# Nanobody Design Against a PilZ Domain-Containing Protein

Target, a PilZ domain-containing protein from Geobacteraceae: MYKEKRNFARLALHAKANIHVDDEMVEAEVENLSMKGVFVTSARKMEIEDKVSVTIYHTLTPQILCDLKAKVVRVTDRGMGLQFEKTLLD

Starting nanobody, numbered sequentially: QVKLEESGGGLVQAGGSLRLSCAASGRTSDIFAVGWFRQTPGKERELVAAIFWILPITHYADSVKGRFTISRDNAKSTVYLQMNSLKPEDTAVYYCAALLLRGNKKYWGPGTQVTVSS

Backbone model:
């Protein structure tokens, strides 16, 4: 559970995420992005503690915004929360 | 490769201000985020403030909120740390670091000393 409420406002980034673990890939919509992690909305979800690779990109000007290792820390009906393994914050 | 150079450190009295600069050169398009860290002898480096390279999203350590402001000049590939209301406990070597898009690696500048006298 992340604690920076002001920075969790929905961002109008036109951003999507590709999330990879082993042979599995999920394309998801970015709902929140912070220095600590990202929450994505997706019907298909991974399991808590799954280690994944996350690429976040701007959809209108295909520009990579983030390409990091992360861990699934939250799963809900709407999607999942990913915590970046190494960021500037750690 | 990305190269970082800090400037703007020095000696200042408590209550004063300094502005640090971090100039990035090389493959700056590979940068995801830039942060300022500080370190006192015998302690680990701690994050002071960070900003995404492209997005206007920032983060501050609780100890500096309201006193320090991080900003970016895209045309100069430079990140700034405006430090106001300085306290003796802000005395440290300040480092800028860049986190690259790939590999989750940090690249560090050589550091600049900030000394706040009481």
């Amino acid at each position: 559970m992340y604690k920076e409420k002001r920075n969790f406002a929905r961002l109008a980034l036109h951003a999507k995420a590709n999330i990879h673990v082993d042979d599995e890939m999920v394309e998801a919509e970015v709902e929140n992005l912070s220095m600590k992690g990202v929450f994505v909305t997706s019907a298909r979800k991974m399991e808590i503690e799954d280690k994944v690779s996350v690429t976040i990109y701007h959809t209108l000007t295909p520009q990579i915004l983030c390409d990091l290792k992360a861990k699934v820390v939250r799963v809900t009906d709407r999607g999942m929360g990913l915590q970046f393994e190494k960021t500037l914050l750690d | 490769q990305v190269k970082l150079e800090e400037s703007g450190g020095g000696l200042v009295q408590a209550g004063g201000s300094l502005r640090l600069s971090c100039a990035a050169s090389g493959r700056t398009s590979d940068i995801f985020a830039v942060g300022w860290f500080r370190q006192t002898p015998g302690k680990e480096r701690e994050l002071v403030a960070a900003i995404f390279w492209i997005l206007p999203i920032t983060h501050y350590a609780d100890s500096v909120k309201g006193r320090f402001t991080i900003s970016r000049d895209n045309a100069k590939s430079t990140v700034y740390l405006q430090m106001n209301s300085l306290k003796p406990e802000d005395t440290a070597v300040y480092y800028c670091a860049a986190l690259l898009l790939r590999g989750n690696k940090k690249y560090w500048g050589p550091g600049t000393q900030v000394t706040v006298s009481s």

All structures and binding changes here come from computational predictions, not measurements.

## Mutant 1

Problem. In the nanobody's CDR3, L101 grazes target residues I64 to L68, and R102 grazes D67. Is predicted binding worse or better with L to E at position 101 and R to Y at position 102?

Solution. Worse, with no reliable pose. Both changes make the loop more negative, which may be unwelcome beside target D67.

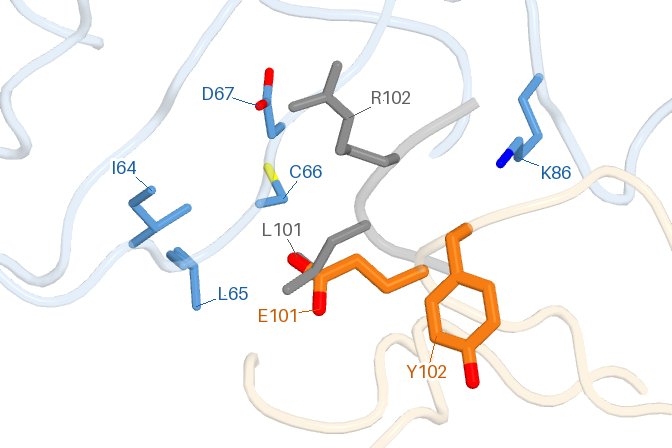
Changes L101E and R102Y near target I64 to D67, with old side chains gray, new ones orange and target residues blue. These views use one predicted model apiece and draw its polar contacts as dashes; the text goes by what most predictions agree on, which may be fewer bonds.

## Mutant 2

Problem. F52 in CDR2 rests against target L33, S34 and M35. Rank F to P at position 52 against the current lead: which is predicted to bind more strongly?

Solution. The lead, still the starting design. The mutant cannot be placed confidently. Proline probably sacrifices aromatic packing and constrains the backbone.

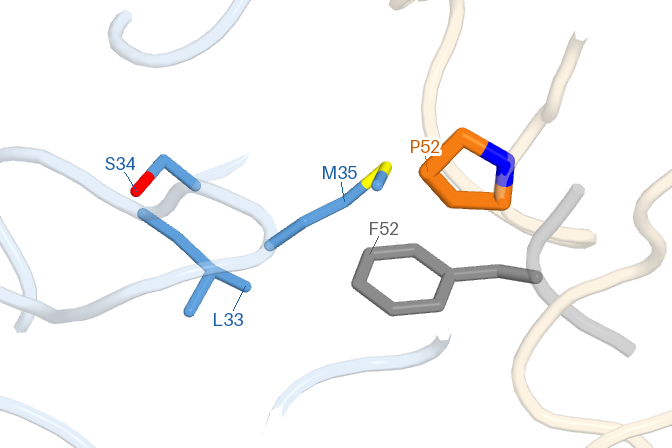
F52P beside target L33, S34 and M35.

## Mutant 3

Problem. H59 in CDR2 contacts target L89. What is H to V at position 59 likely to do to binding?

Solution. Likely diminish it. No dependable pose emerges; the shorter valine may not reach the target.

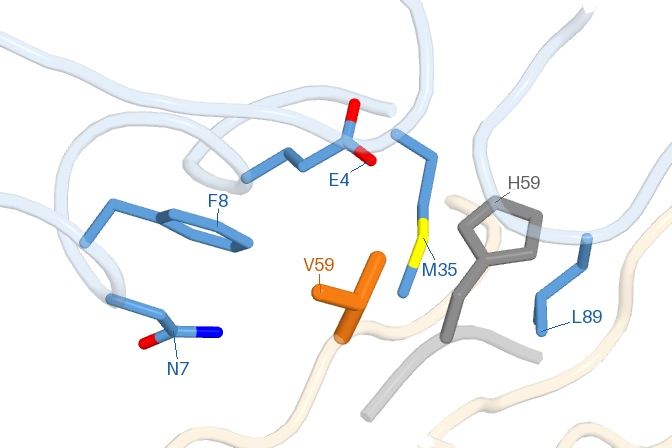
H59V with target F8, M35 and L89.

## Mutant 4

Problem. G35 in CDR1 brushes target L88, and I54 in CDR2 lies against Q63. With G to N at position 35 and I to P at position 54, is less predicted affinity retained?

Solution. Yes, less, and the pose is uncertain. Asparagine could crowd a tight spot, or proline could distort CDR2.

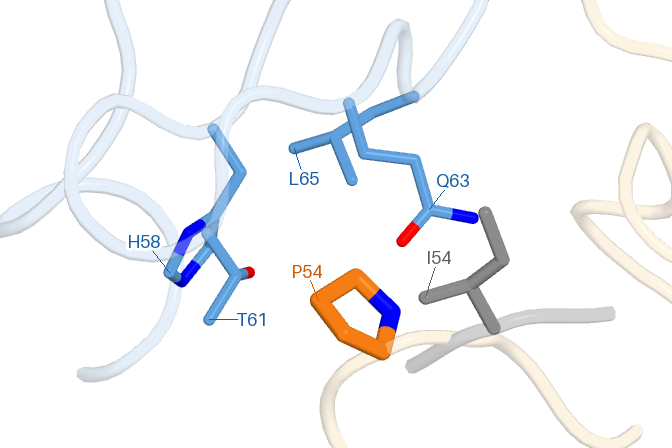
I54P near target Q63 and L65.

## Mutant 5

Problem. T58 in CDR2 skims target N7, while K106 in CDR3 touches L88 and forms a salt bridge with D90. T to L at position 58 and K to L at position 106: good idea or bad?

Solution. Bad; predicted binding drops, leaving no trustworthy pose. Leucine cannot pair with the charge of target D90, which may contribute.

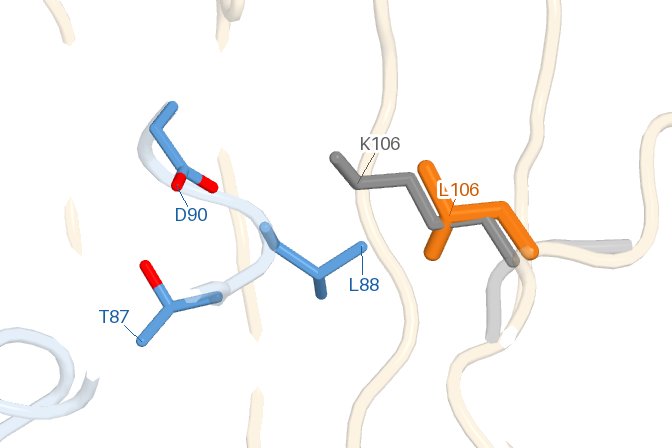
K106L, overlaid on the earlier design's pose, near target T87, L88 and D90.

## Mutant 6

Problem. L101 only grazes the target's I64 to L68 strand. Is predicted binding worse or better with L to K at position 101?

Solution. Far better, and this becomes the lead. K101 hydrogen-bonds to the target's I64 backbone, packs against L65 and C66, and pairs backbone to backbone with D67. Binder N104 gains a bond to the target's K69 backbone, though binder A33, I54 and H59 lose some packing. Lysine probably suits this strand because its long stem packs while its tip donates hydrogen bonds.

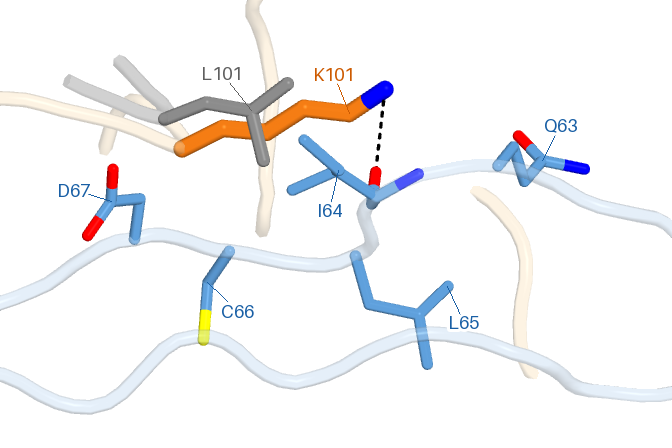
L101K along target Q63 to D67.

## Mutant 7

Problem. F52 covers target L33 to M35; K106 now touches L88 and bonds to the T87 backbone. Rank F to H at position 52 plus K to I at position 106 against the current lead.

Solution. The lead is predicted to bind more strongly. H52 only brushes target L33 and M35, and I106 meets K86 without the hydrogen bond. Either loss could outweigh the packing gained elsewhere.

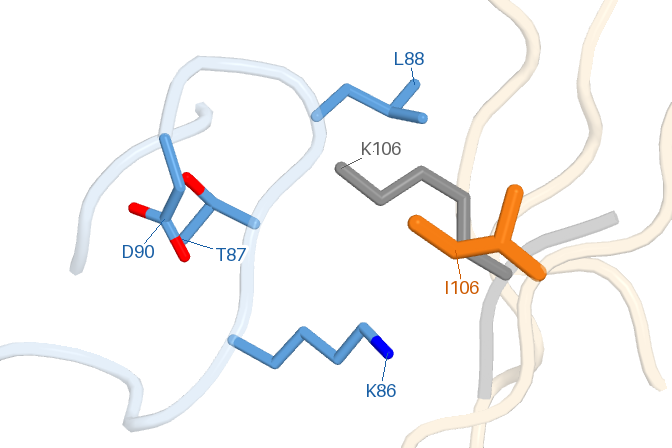
K106I near target K86, T87, L88 and D90.

## Mutant 8

Problem. In CDR2, I51 and I54 lightly touch target M35 and Q63, respectively. What are I to L at position 51 and I to A at position 54 likely to do to binding?

Solution. Likely little, so the lead stays. L51 still skims target M35, and A54 makes no lasting contact. Neither isoleucine seems to contribute much.

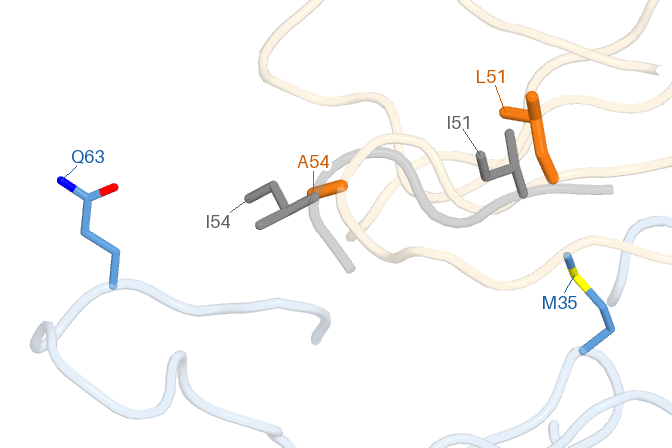
I51L and I54A near target M35 and Q63.

## Mutant 9

Problem. I54 brushes target Q63; N104 in CDR3 contacts L68 and bonds to the K69 backbone. Do I to F at position 54 and N to G at position 104 leave less predicted affinity?

Solution. No, more, and both carry forward. F54 finds no stable contact and G104 merely grazes target L68 and K86, but binder K106 gains a bond to the L88 backbone. Glycine may let CDR3 settle, though the contacts do not clearly explain the gain.

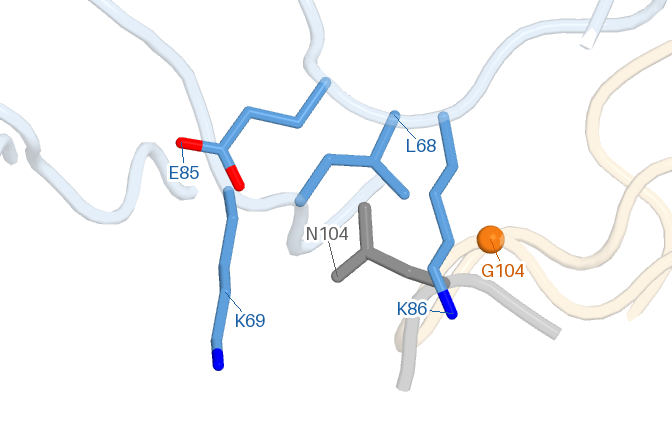
N104G near target L68, K69 and K86.

## Mutant 10

Problem. F32 in CDR1 sits against target L65, C66 and L68, while G104 grazes L68 and K86. F to I at position 32 and G to S at position 104: good idea or bad?

Solution. Bad; predicted binding falls sharply and the pose shifts. I32 keeps only target C66, and S104 has no consistent contact. Isoleucine may underfill this hydrophobic patch, or serine may restrict the loop.

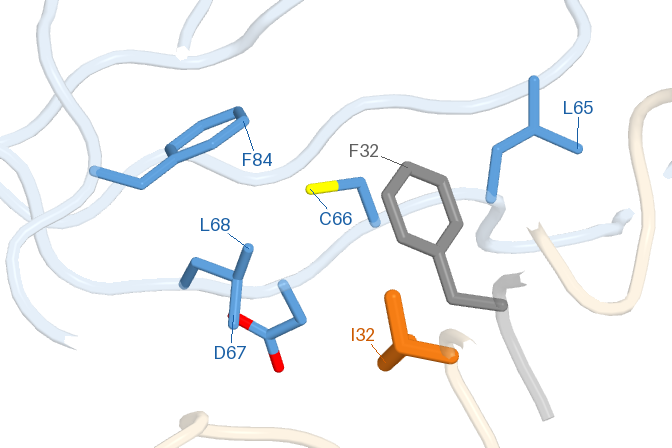
F32I beside target L65, C66, L68 and F84.

## Mutant 11

Problem. F52 covers target L33 to M35, and T58 now skims A9. Is predicted binding worse or better with F to V at position 52 and T to H at position 58?

Solution. Far worse. V52 loses steady contact, and H58 of the binder only brushes target N7. Valine is probably too small to replace the ring.

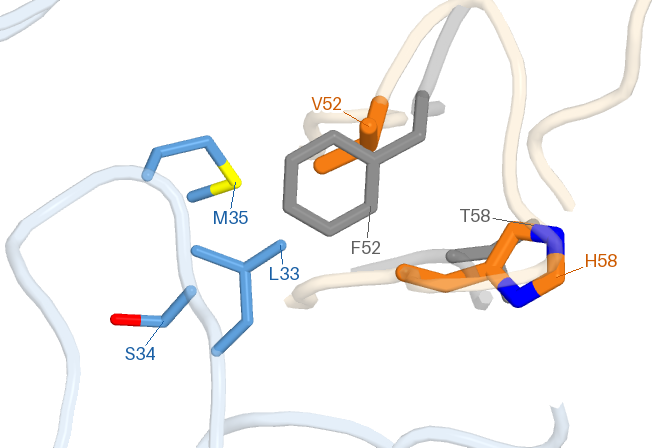
F52V and T58H, with target L33, S34 and M35.

## Mutant 12

Problem. F52 covers target L33 to M35, and G103 in CDR3 pairs with the D67 backbone. Rank F to Y at position 52 plus G to R at position 103 against the current lead.

Solution. The lead is predicted to bind far more strongly. Yet Y52 keeps the packing and adds bonds to the target's S34 and M35 backbone, while R103 preserves the pairing. Binder P56 loses target L11, but the contacts hardly explain so large a drop.

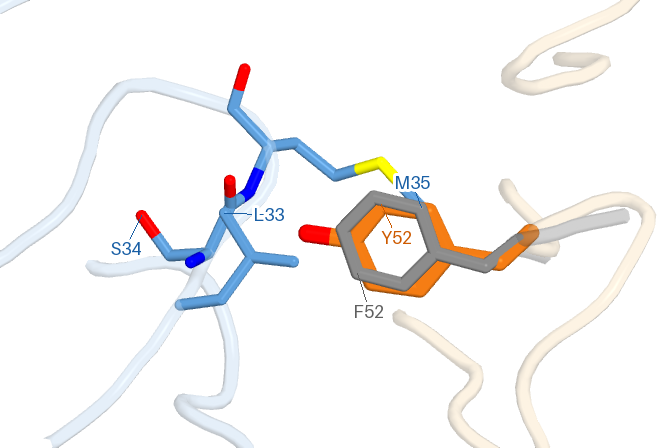
F52Y beside target L33, S34 and M35.

## Mutant 13

Problem. F54 has no stable target contact, and L99 in CDR3 rests on target T87 and L88. What are F to R at position 54 and L to Y at position 99 likely to do to binding?

Solution. Likely diminish it. R54 remains unengaged, while Y99 additionally reaches target L68 and K86, bonding to the K86 backbone. These added contacts leave the decline unexplained.

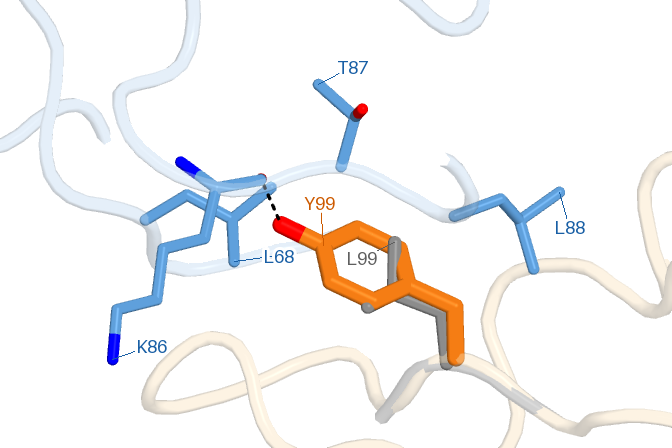
L99Y among target L68, K86, T87 and L88.

## Mutant 14

Problem. T58 skims target A9, and G103 pairs with the D67 backbone. Do T to D at position 58 and G to R at position 103 leave less predicted affinity?

Solution. No, about the same, so the lead stays. Binder D58 has no lasting contact, and R103 only grazes target D67, L68 and K86. Arginine's apparent tolerance here casts suspicion on Y52 in mutant 12, perhaps because burying its hydroxyl is costly.

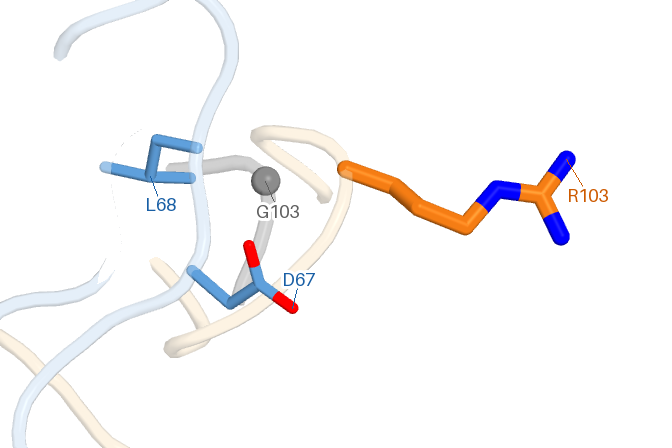
G103R near target D67 and L68.

## Mutant 15

Problem. A33 in CDR1 contacts target M35, and L100 in CDR3 brushes L68. A to V at position 33 and L to I at position 100: good idea or bad?

Solution. Good; predicted affinity rises, and both carry forward. V33 packs against target L88, while I100 still brushes L68. Binder F37, L47 and F54 gain target L89, M35 and Q63, respectively, as CDR2 releases R10 and L11. Snugger hydrophobic packing is plausible, though neither change is tested alone.

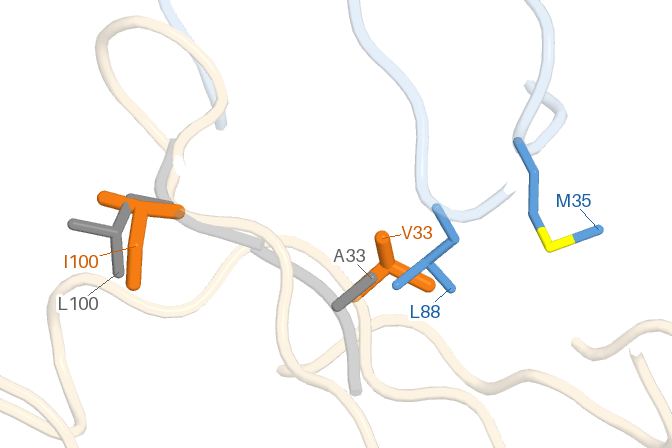
A33V and L100I, with target M35 and L88.

## Mutant 16

Problem. V33 lies against target L88, and G104 grazes L68 and K86. Is predicted binding worse or better with V to D at position 33 and G to F at position 104?

Solution. Far worse, with no credible pose. Aspartate may bury a charge against leucine, and phenylalanine may crowd CDR3.

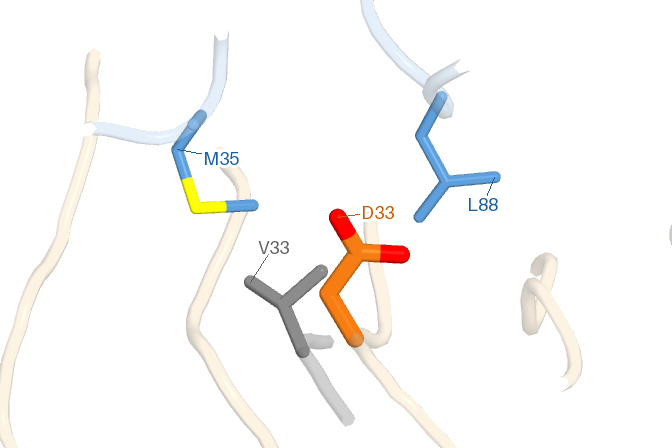
V33D near target M35 and L88.

## What the Target Wants

Mutant 15 is the best design, predicted to bind far better than the start through a confidently modelled interface. It carries A33V, I54F, L100I, L101K and N104G.

Final sequence: QVKLEESGGGLVQAGGSLRLSCAASGRTSDIFVVGWFRQTPGKERELVAAIFWFLPITHYADSVKGRFTISRDNAKSTVYLQMNSLKPEDTAVYYCAALIKRGGKKYWGPGTQVTVSS

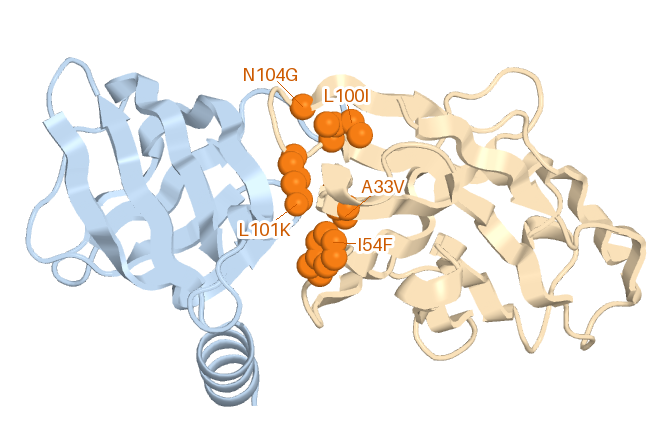
The final complex, target pale blue and binder pale orange, with changed side chains as orange spheres.

The predictions favor hydrophobic coverage. Binder F32 covers target L33, L65, C66, L68 and F84, while F52 covers L33 and S34. Binder V33, L99 and framework F37 gather around target L88, and L47, A50 and H59 meet M35.

They also favor polar anchors in CDR3. K101, the only change shown to help by itself, joins G103 in bonding to the backbone of the target's I64 to D67 stretch. Binder R102 forms a salt bridge with target D67, and K106 bonds to the L88 and D90 backbone.

Binder positions 51, 54 and 58 appear to tolerate some variation. The predictions discourage replacing F52, even with tyrosine, or putting valine at 59. Paired changes also suggest avoiding acids at 33 or 101, shrinking F32, replacing K106 with a hydrophobic residue, or enlarging G104.